# A minibinder at the edge of a universal stress protein

The target is a bacterial universal stress protein. Its binding site combines an exposed beta strand, the loop leading into it, nearby helices and the start of the chain.

Target sequence: MFKHILLPTDGSPLSEAAVERGIDFAKSIHAKVTGLCVVPKDYPSYYDAEIPGGVKERAEAERKANAKVHLAALARVAQGAGVTCDVVMETSDQPYEAIVNVAEQKGCDLIMMASHGRRGVGALLLGSETQKVLTHSKIPVLVYR

Starting binder, 67 residues: DENDVKRLNLEIDILPPGKDDWIPFILDVPIDEDEDDEDAKKKIMKKVGIKKKGEKLTKPPIYIILR

This is the structural model for those sequences.
């Protein structure tokens, strides 16, 4: 049976529901979990104009602070369920790649994630990052619908 | 890169211990390109403990049924 589950979160309601389901599943099978939040890198391609360095640094700090809040919430759910948990923050422009790489680095044997990341405008059945994880993962992926 | 990995996509329902509601999931599993799909499916179902509808459910900790 699975022993170490990677739980990506972006703080969205569906991803938080998937985290809760994943922790319940981990508890039932006596697995441990790693929570992962991926923080985007700077996006200079949005603006070719000069951006003050302090503005970029403040925006990065805010994104990292938000990621810490999401990971702390995940860890709190795991603690309340008595599930062994550690958390990881990664900076990447390609969240699916970070998800797959952290799963490998941590020795995860399952990735569990939501069918959508954010509210899917346009009726997408699977979010683009979930589809990319499914096509690139070398381990099983459990998708919460 | 190696994005051509053959995959099985299993629609399953999971009943955690002490719960009344079956929760739908998709289990997506990479398999060898040379492996027969039905043989790979049987191996995965046995390894994970997935049962077919109408099969007797195994004992705890968790019940998993193929939809």
């Amino acid at each position: 049976m699975f022993k170490h589950i990677l739980l990506p979160t972006d703080g969205s309601p569906l991803s938080e529901a998937a985290v809760e389901r994943g922790i319940d599943f981990a508890k039932s099978i006596h697995a441990k979990v790693t929570g992962l939040c991926v923080v985007p890198k700077d996006y200079p391609s949005y603006y070719d104009a000069e951006i003050p360095g302090g503005v970029k640094e403040r925006a990065e700090a805010e994104r990292k602070a938000n990621a810490k809040v999401h990971l702390a919430a995940l860890a709190r759910v795991a603690q309340g369920a008595g599930v062994t948990c550690d958390v990881v923050m990664e900076t990447s422009d390609q969240p699916y790649e970070a998800i797959v790489n952290v799963a490998e680095q941590k020795g995860c044997d399952l990735i569990m994630m939501a069918s959508h990341g954010r509210r899917g405008v346009g009726a997408l059945l699977l979010g683009s990052e979930t589809q990319k994880v499914l096509t690139h993962s070398k381990i099983p992926v459990l998708v919460y619908r | 890169d190696e994005n051509d990995v053959k995959r099985l996509n299993l629609e399953i329902d999971i009943l955690p211990p002490g719960k009344d509601d079956w929760i739908p999931f998709i289990l997506d599993v990479p398999i060898d390109e040379d492996e027969d799909d039905e043989d790979a499916k049987k191996k995965i179902m046995k390894k994970v403990g997935i049962k077919k509808k109408g099969e007797k459910l195994t004992k705890p900790p968790i019940y998993i049924i193929l939809r």

The binder's second strand pairs with the target's through backbone hydrogen bonds to target Val141 and Val143. All structures here are computed, and every outcome comes from comparing predicted interfaces, with nothing measured. Each mutant is built on and compared with the best design so far, called the reference.

## The paired strands

Q: Binder Asp28 rests against target Leu134 and shares a backbone hydrogen bond with Val141. Would Asp28Ser be a step backward for this binder?

A: No, it is a predicted step forward, and it becomes the reference. Serine keeps the backbone bond and gives up the leucine contact. Binder Arg7 gains a hydrogen bond to the backbone of target Ile139, while target Arg145 loses both its salt bridge with binder Glu11 and its proximity to the like-charged binder Arg67. A small, neutral residue may suit these greasy surroundings better than an acid.

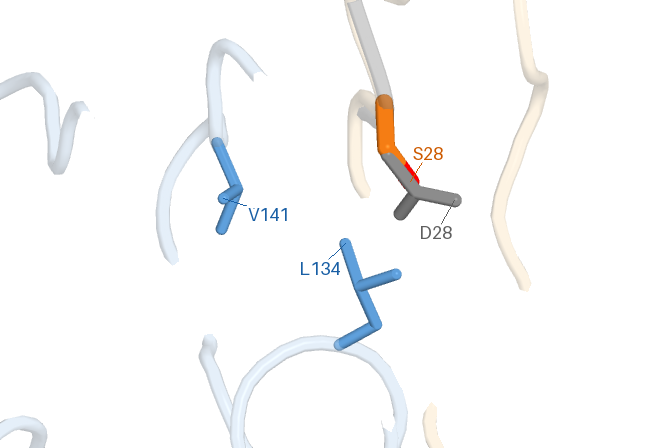
Asp28Ser, with the old side chain in gray, the new one in orange, and target Leu134 and Val141 in blue. Each close-up shows one of several predicted models, with close polar atoms joined by dashes; the text counts only contacts that most of the models share.

Q: Binder Ile26 pairs with the backbone of target Val143 and leans on Arg145. Is Ile26Arg deleterious to binding?

A: Yes, it is predicted to be deleterious. The backbone bond survives, but the contact with target Arg145 goes, possibly because the positive side chains avoid each other.

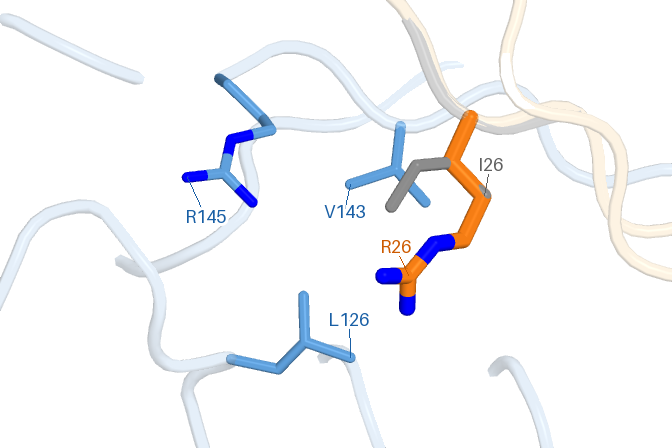
Ile26Arg with target Leu126, Val143 and Arg145.

## The target's helix and N-terminus

Q: Binder Ile62, in a loop, lies against target Phe25 and Ser28. Would you expect Ile62Thr to loosen the binder's hold?

A: No, the predicted hold is about the same, so the reference stays. Threonine hydrogen-bonds to target Ser28, and binder Ile26 picks up target Leu124. These gains may offset the lost hydrophobic packing.

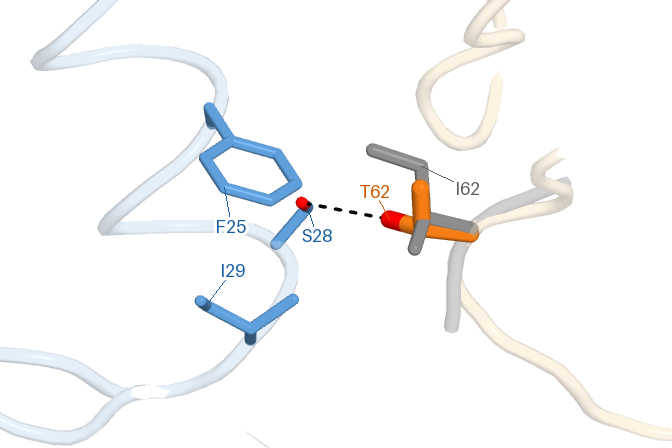
Ile62Thr with target Phe25, Ser28 and Ile29.

Q: Ile62Ala trims that same side chain, which meets target Phe25 and Ser28, to a methyl group. Is this an improvement or a regression?

A: Neither; it is computed to perform on par. Alanine only grazes the helix, but binder Ile64 now reaches target Phe25 and binder Lys19 forms a salt bridge with target Asp24, perhaps compensating.

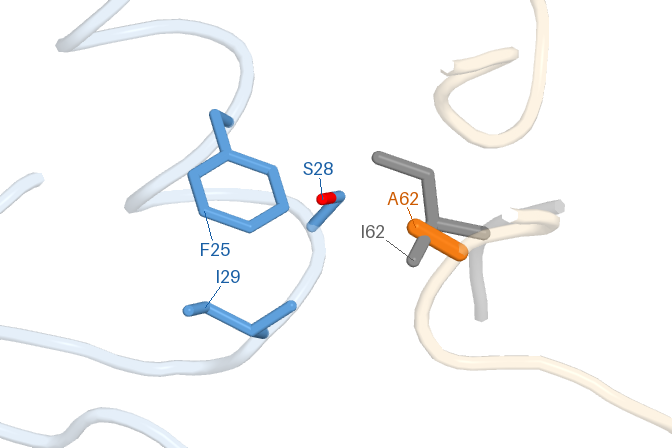
Ile62Ala with target Phe25, Ser28 and Ile29.

Q: Val48, in the binder's helix, touches target Phe2, while binder Ile62 meets target Phe25 and Ser28. Is Val48Tyr with Ile62Pro better, worse or the same as the reference?

A: Better, in the prediction, and both changes carry forward. Tyr48 stays against target Phe2, Pro62 sits on target Ser28 and Ile29, and binder Ile64 meets target Phe25. Aromatic packing and a stiffer loop could each help, but neither change is tested alone.

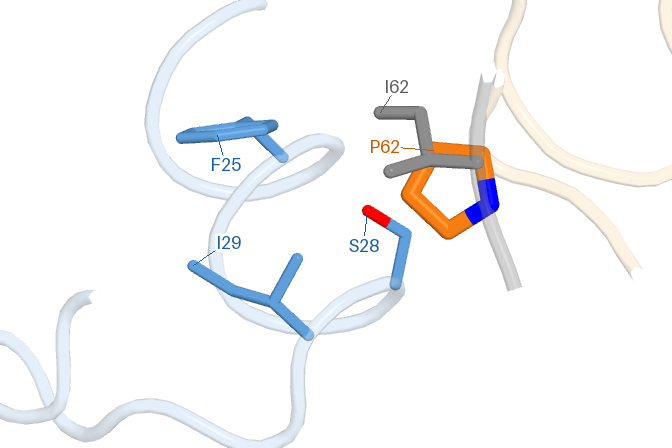
Ile62Pro with target Phe25, Ser28 and Ile29.

Q: Ile64, on the binder's third strand, now rests on target Phe25. Would Ile64Glu be a step backward?

A: Yes, predicted binding worsens. Glutamate finds no lasting partner, although binder Tyr63 gains contact with target Met1, Phe25 and Ile29. A charge is probably a poor substitute for hydrocarbon against this aromatic ring.

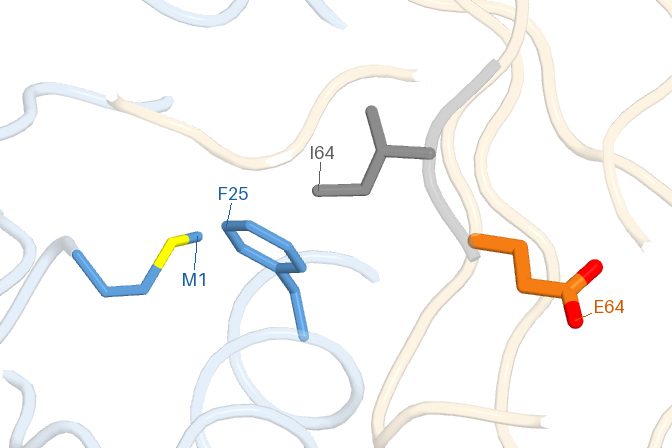
Ile64Glu with target Met1 and Phe25.

## The binder's outer surface and loops

Q: Binder Asp1 has no stable contact with the target. Is Asp1Ala deleterious to binding?

A: No, it is predicted to be neutral. Alanine also stays unengaged, so this acid seems to contribute little.

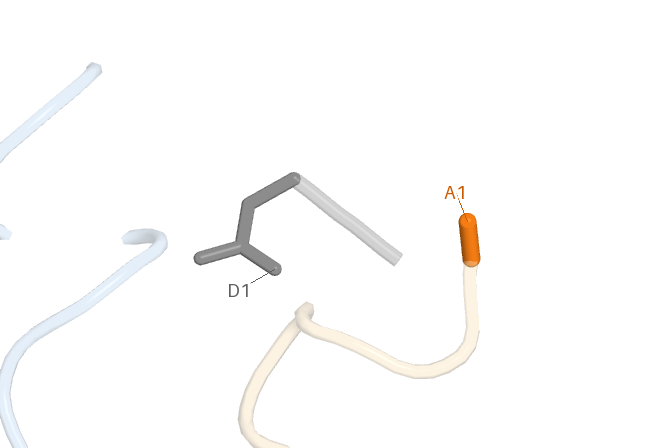
Asp1Ala, with the old binder laid onto the new pose and no target residue near enough to draw.

Q: Glu38, in the binder's helix, also lacks a regular target partner. Would you expect Glu38Lys to loosen the hold?

A: No, the modelled hold is essentially unchanged. Lysine finds no partner either, and the reversed charge is probably too distant to matter.

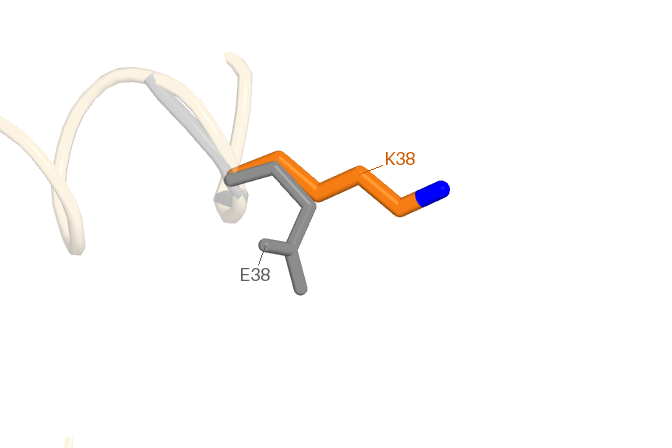
Glu38Lys, with no target residue near enough to draw.

Q: Binder Pro17 sits in a loop against target Ser28. Is Pro17Glu an improvement or a regression over the reference?

A: A predicted improvement, and the new reference. Glu17 keeps the contact and adds a backbone hydrogen bond to target Ser28. Nearby, binder Pro16 settles against target Asp24, which also forms a salt bridge with binder Lys19. Removing proline's ring may let the loop fit the helix better, so the benefit need not come from glutamate's charge.

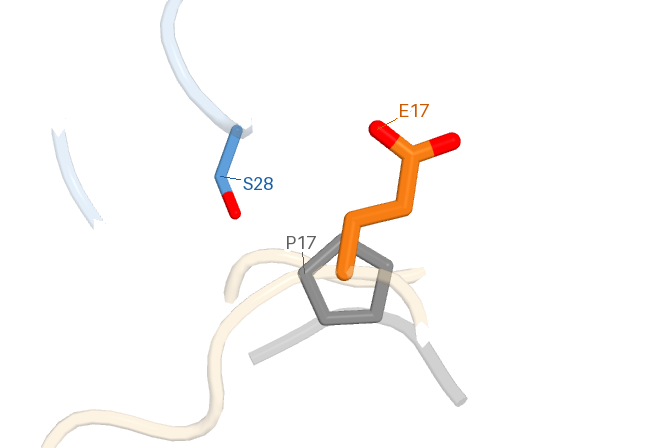
Pro17Glu with target Ser28.

## Along the central strand

Q: Binder Val29 touches target Pro140, and binder Pro30 nestles against target Lys138, Ile139 and Pro140. Is Val29Tyr with Pro30Tyr better, worse or the same for binding?

A: Worse, as modelled. Tyr29 retains target Pro140, while Tyr30 contacts target Ser137 and Lys138 and hydrogen-bonds to the backbones of Leu134 and Thr135. Binder Arg7 loses its bond to target Ile139. The bulky rings may spoil a close fit that the new hydrogen bonds cannot replace.

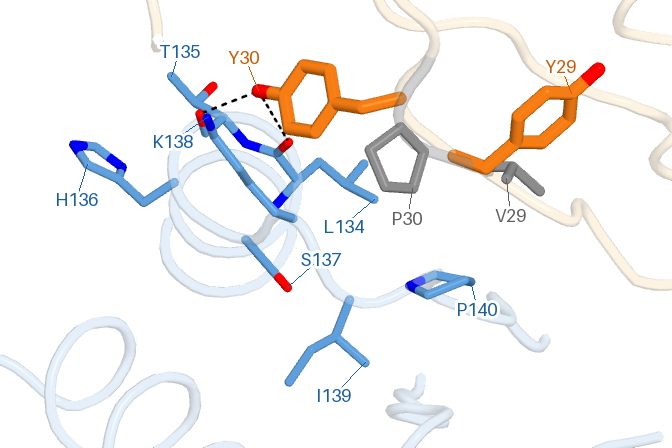
Val29Tyr and Pro30Tyr with the target stretch from Leu134 to Pro140.

Q: Ile12, on the binder's first strand, just brushes target Leu142, while binder Phe25 lies among target Arg21, Met112, Leu142 and Tyr144. Would Ile12Glu with Phe25Tyr be a step backward?

A: Yes, predicted binding worsens sharply. Glu12 has no lasting target contact, Tyr25 keeps only Leu142, and binder Pro16 leaves target Asp24. Adding polar groups to a largely hydrophobic region is a likely cause, though the changes' shares cannot be separated.

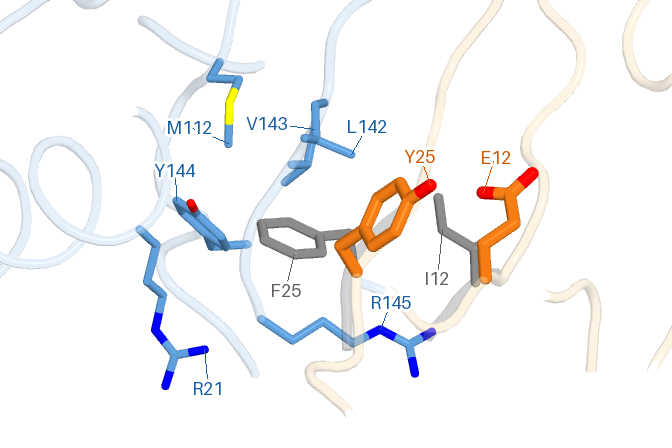
Ile12Glu and Phe25Tyr with target residues including Arg21, Met112, Leu142 and Tyr144.

Q: Binder Ile26 still pairs with target Val143 and leans on Arg145. Is Ile26Arg deleterious in the current reference?

A: No, here it is predicted to be neutral, and it is not kept. Arginine preserves the backbone bond and sits near the like charge of target Arg145. The contacts do not explain why it fares differently this time, but the rest of the design appears to matter.

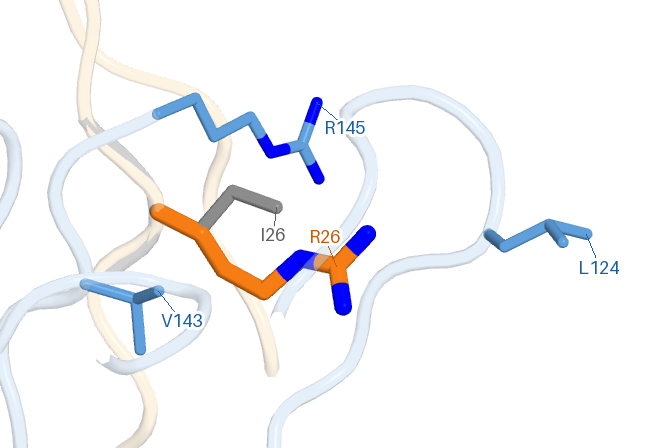
Ile26Arg with target Leu124, Val143 and Arg145.

## Charges at the periphery

Q: Binder Asp1 remains without a steady target partner. Would you expect Asp1Lys to loosen the hold?

A: No, the computed hold stays about level. Lysine makes no stable contact either. Acidic, neutral and basic residues all perform alike here, suggesting a permissive position.

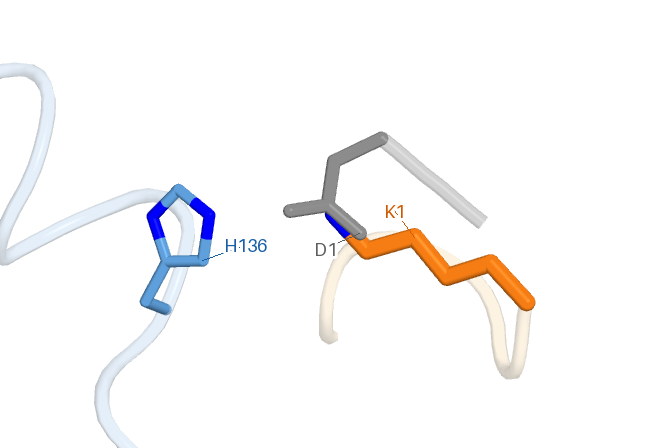
Asp1Lys with target His136, the old binder laid onto the new pose.

Q: Asp36, in a binder loop, has no persistent target contact. Is Asp36Lys an improvement or a regression?

A: Neither; it is predicted to match the reference. Lysine stays clear of the target too, which probably explains the indifference.

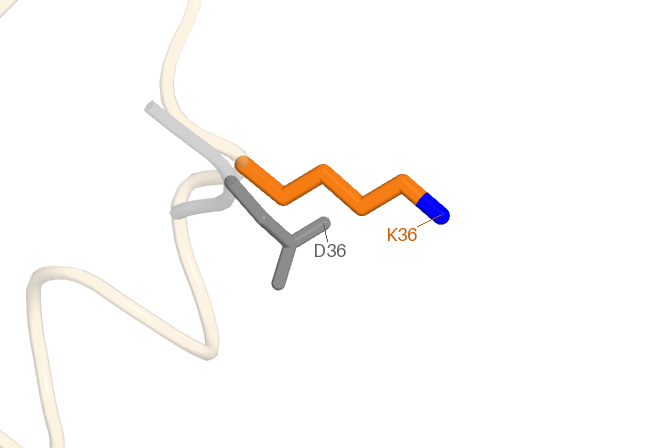
Asp36Lys, with no target residue near enough to draw.

## Around the hydrophobic center

Q: Binder Pro16 rests on target Asp24, and binder Pro62 on target Ser28. Is Pro16Phe with Pro62Asn better, worse or the same as the reference?

A: Worse, by prediction. Phe16 reaches target Asp24 and Phe25, but Asn62 disengages. Binder Glu17 loses its packing and hydrogen bond with target Ser28, and binder Lys19 loses its salt bridge. Together, the changes seem to unseat the loops from the helix.

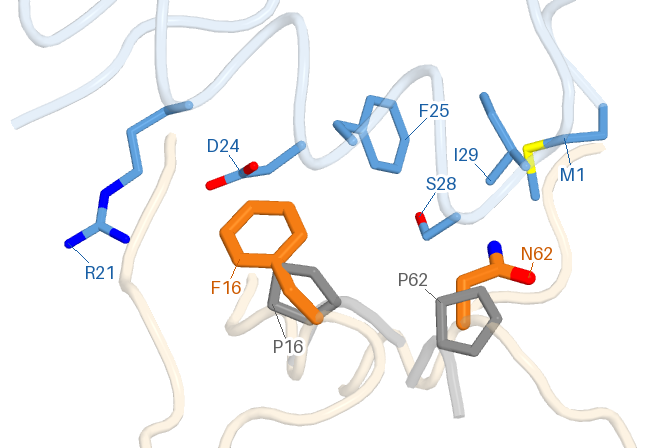
Pro16Phe and Pro62Asn with target residues including Asp24, Phe25, Ser28 and Ile29.

Q: In the binder's helix, Met45 has no regular target contact, while Tyr48 lies against target Phe2. Would Met45Glu with Tyr48Ile be a step backward?

A: Yes, modelled binding worsens. Glu45 stays unengaged, Ile48 touches target Met1 and Phe2, and binder Pro62 regains target Ile29. These contacts do not explain the decline. Losing the aromatic ring or disturbing the binder's own packing might.

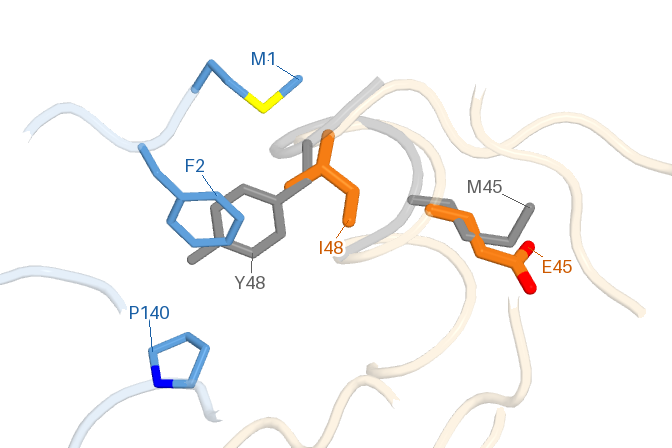
Met45Glu and Tyr48Ile with target Met1, Phe2 and Pro140.

Q: Binder Ile12 makes only glancing contact with target Leu142. Is Ile12Tyr deleterious to binding?

A: Yes, it is predicted to be strongly deleterious. Tyrosine likewise just skims Leu142. Binder Leu27 gains target Phe2, but binder Pro16 and Lys19 let go of target Asp24, and binder Ile23 leaves target Tyr144. Isoleucine may support the shape of the binding face in a way that a larger ring cannot.

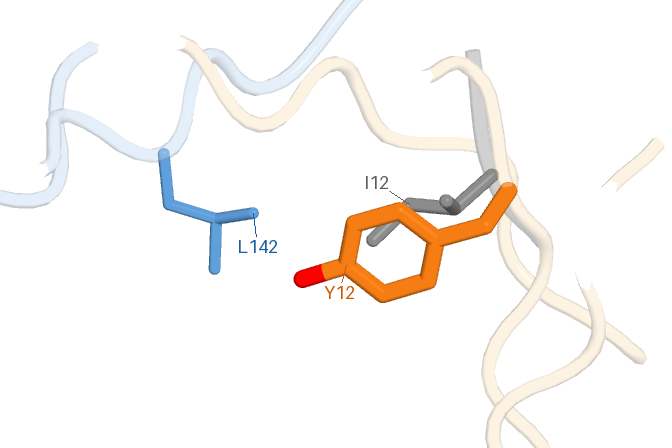
Ile12Tyr with target Leu142.

Q: Binder Pro16 touches target Asp24, and Lys47 in the binder's helix grazes target Met1. Would you expect Pro16Ala with Lys47Glu to loosen the hold?

A: No, the predicted hold is much the same, and the reference stays. Ala16 still meets Asp24 and Glu47 still grazes Met1, suggesting that neither contact needs the original side chain.

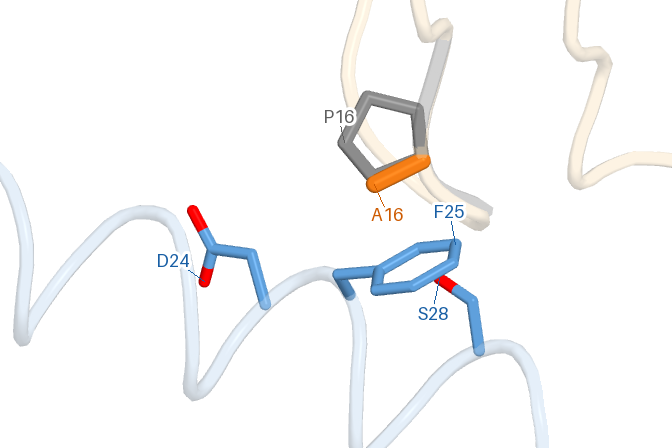
Pro16Ala with target Asp24, Phe25 and Ser28.

## What this target wants from a binder

The best design in the series carries Pro17Glu, Asp28Ser, Val48Tyr and Ile62Pro. Its predicted binding is far better than that of the start, and its interface is modelled with confidence.

Final sequence: DENDVKRLNLEIDILPEGKDDWIPFILSVPIDEDEDDEDAKKKIMKKYGIKKKGEKLTKPPPYIILR

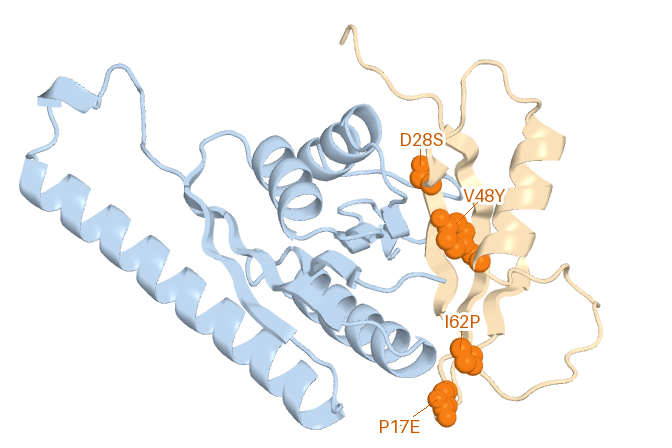
The final complex, with the target in pale blue, the binder in pale orange and the side chains that differ from the start as orange spheres.

The predictions favor a binder strand whose positions 26 and 28 pair with the backbones of target Val143 and Val141. Small, neutral serine does better than aspartate at 28, and isoleucine is safer than arginine at 26. Hydrophobic side chains surround this pairing, with binder Ile23, Phe25 and Leu27 covering the patch formed by target Met112, Leu142 and Tyr144. Compact binder Val29 and Pro30 fit around target Pro140, while binder Arg7 bonds to the backbone of target Leu134, Ser137 and Ile139.

At the target's helix, the favored design places binder Ile14 and Ile64 against target Phe25, binder Glu17 at target Ser28, and positive binder Lys19 by target Asp24. Binder Tyr48 and Pro62 are favored as a pair, meeting target Phe2 and Ser28 respectively.

The predictions argue for keeping isoleucine at binder position 12, despite its slight contact, since both mutants that replace it fare far worse. They also disfavor an acid at 64 and the combinations Val29Tyr with Pro30Tyr, Pro16Phe with Pro62Asn, and Met45Glu with Tyr48Ile. Charge at binder positions 1, 36 and 38 makes little predicted difference, so these are reasonable places to adjust the surface.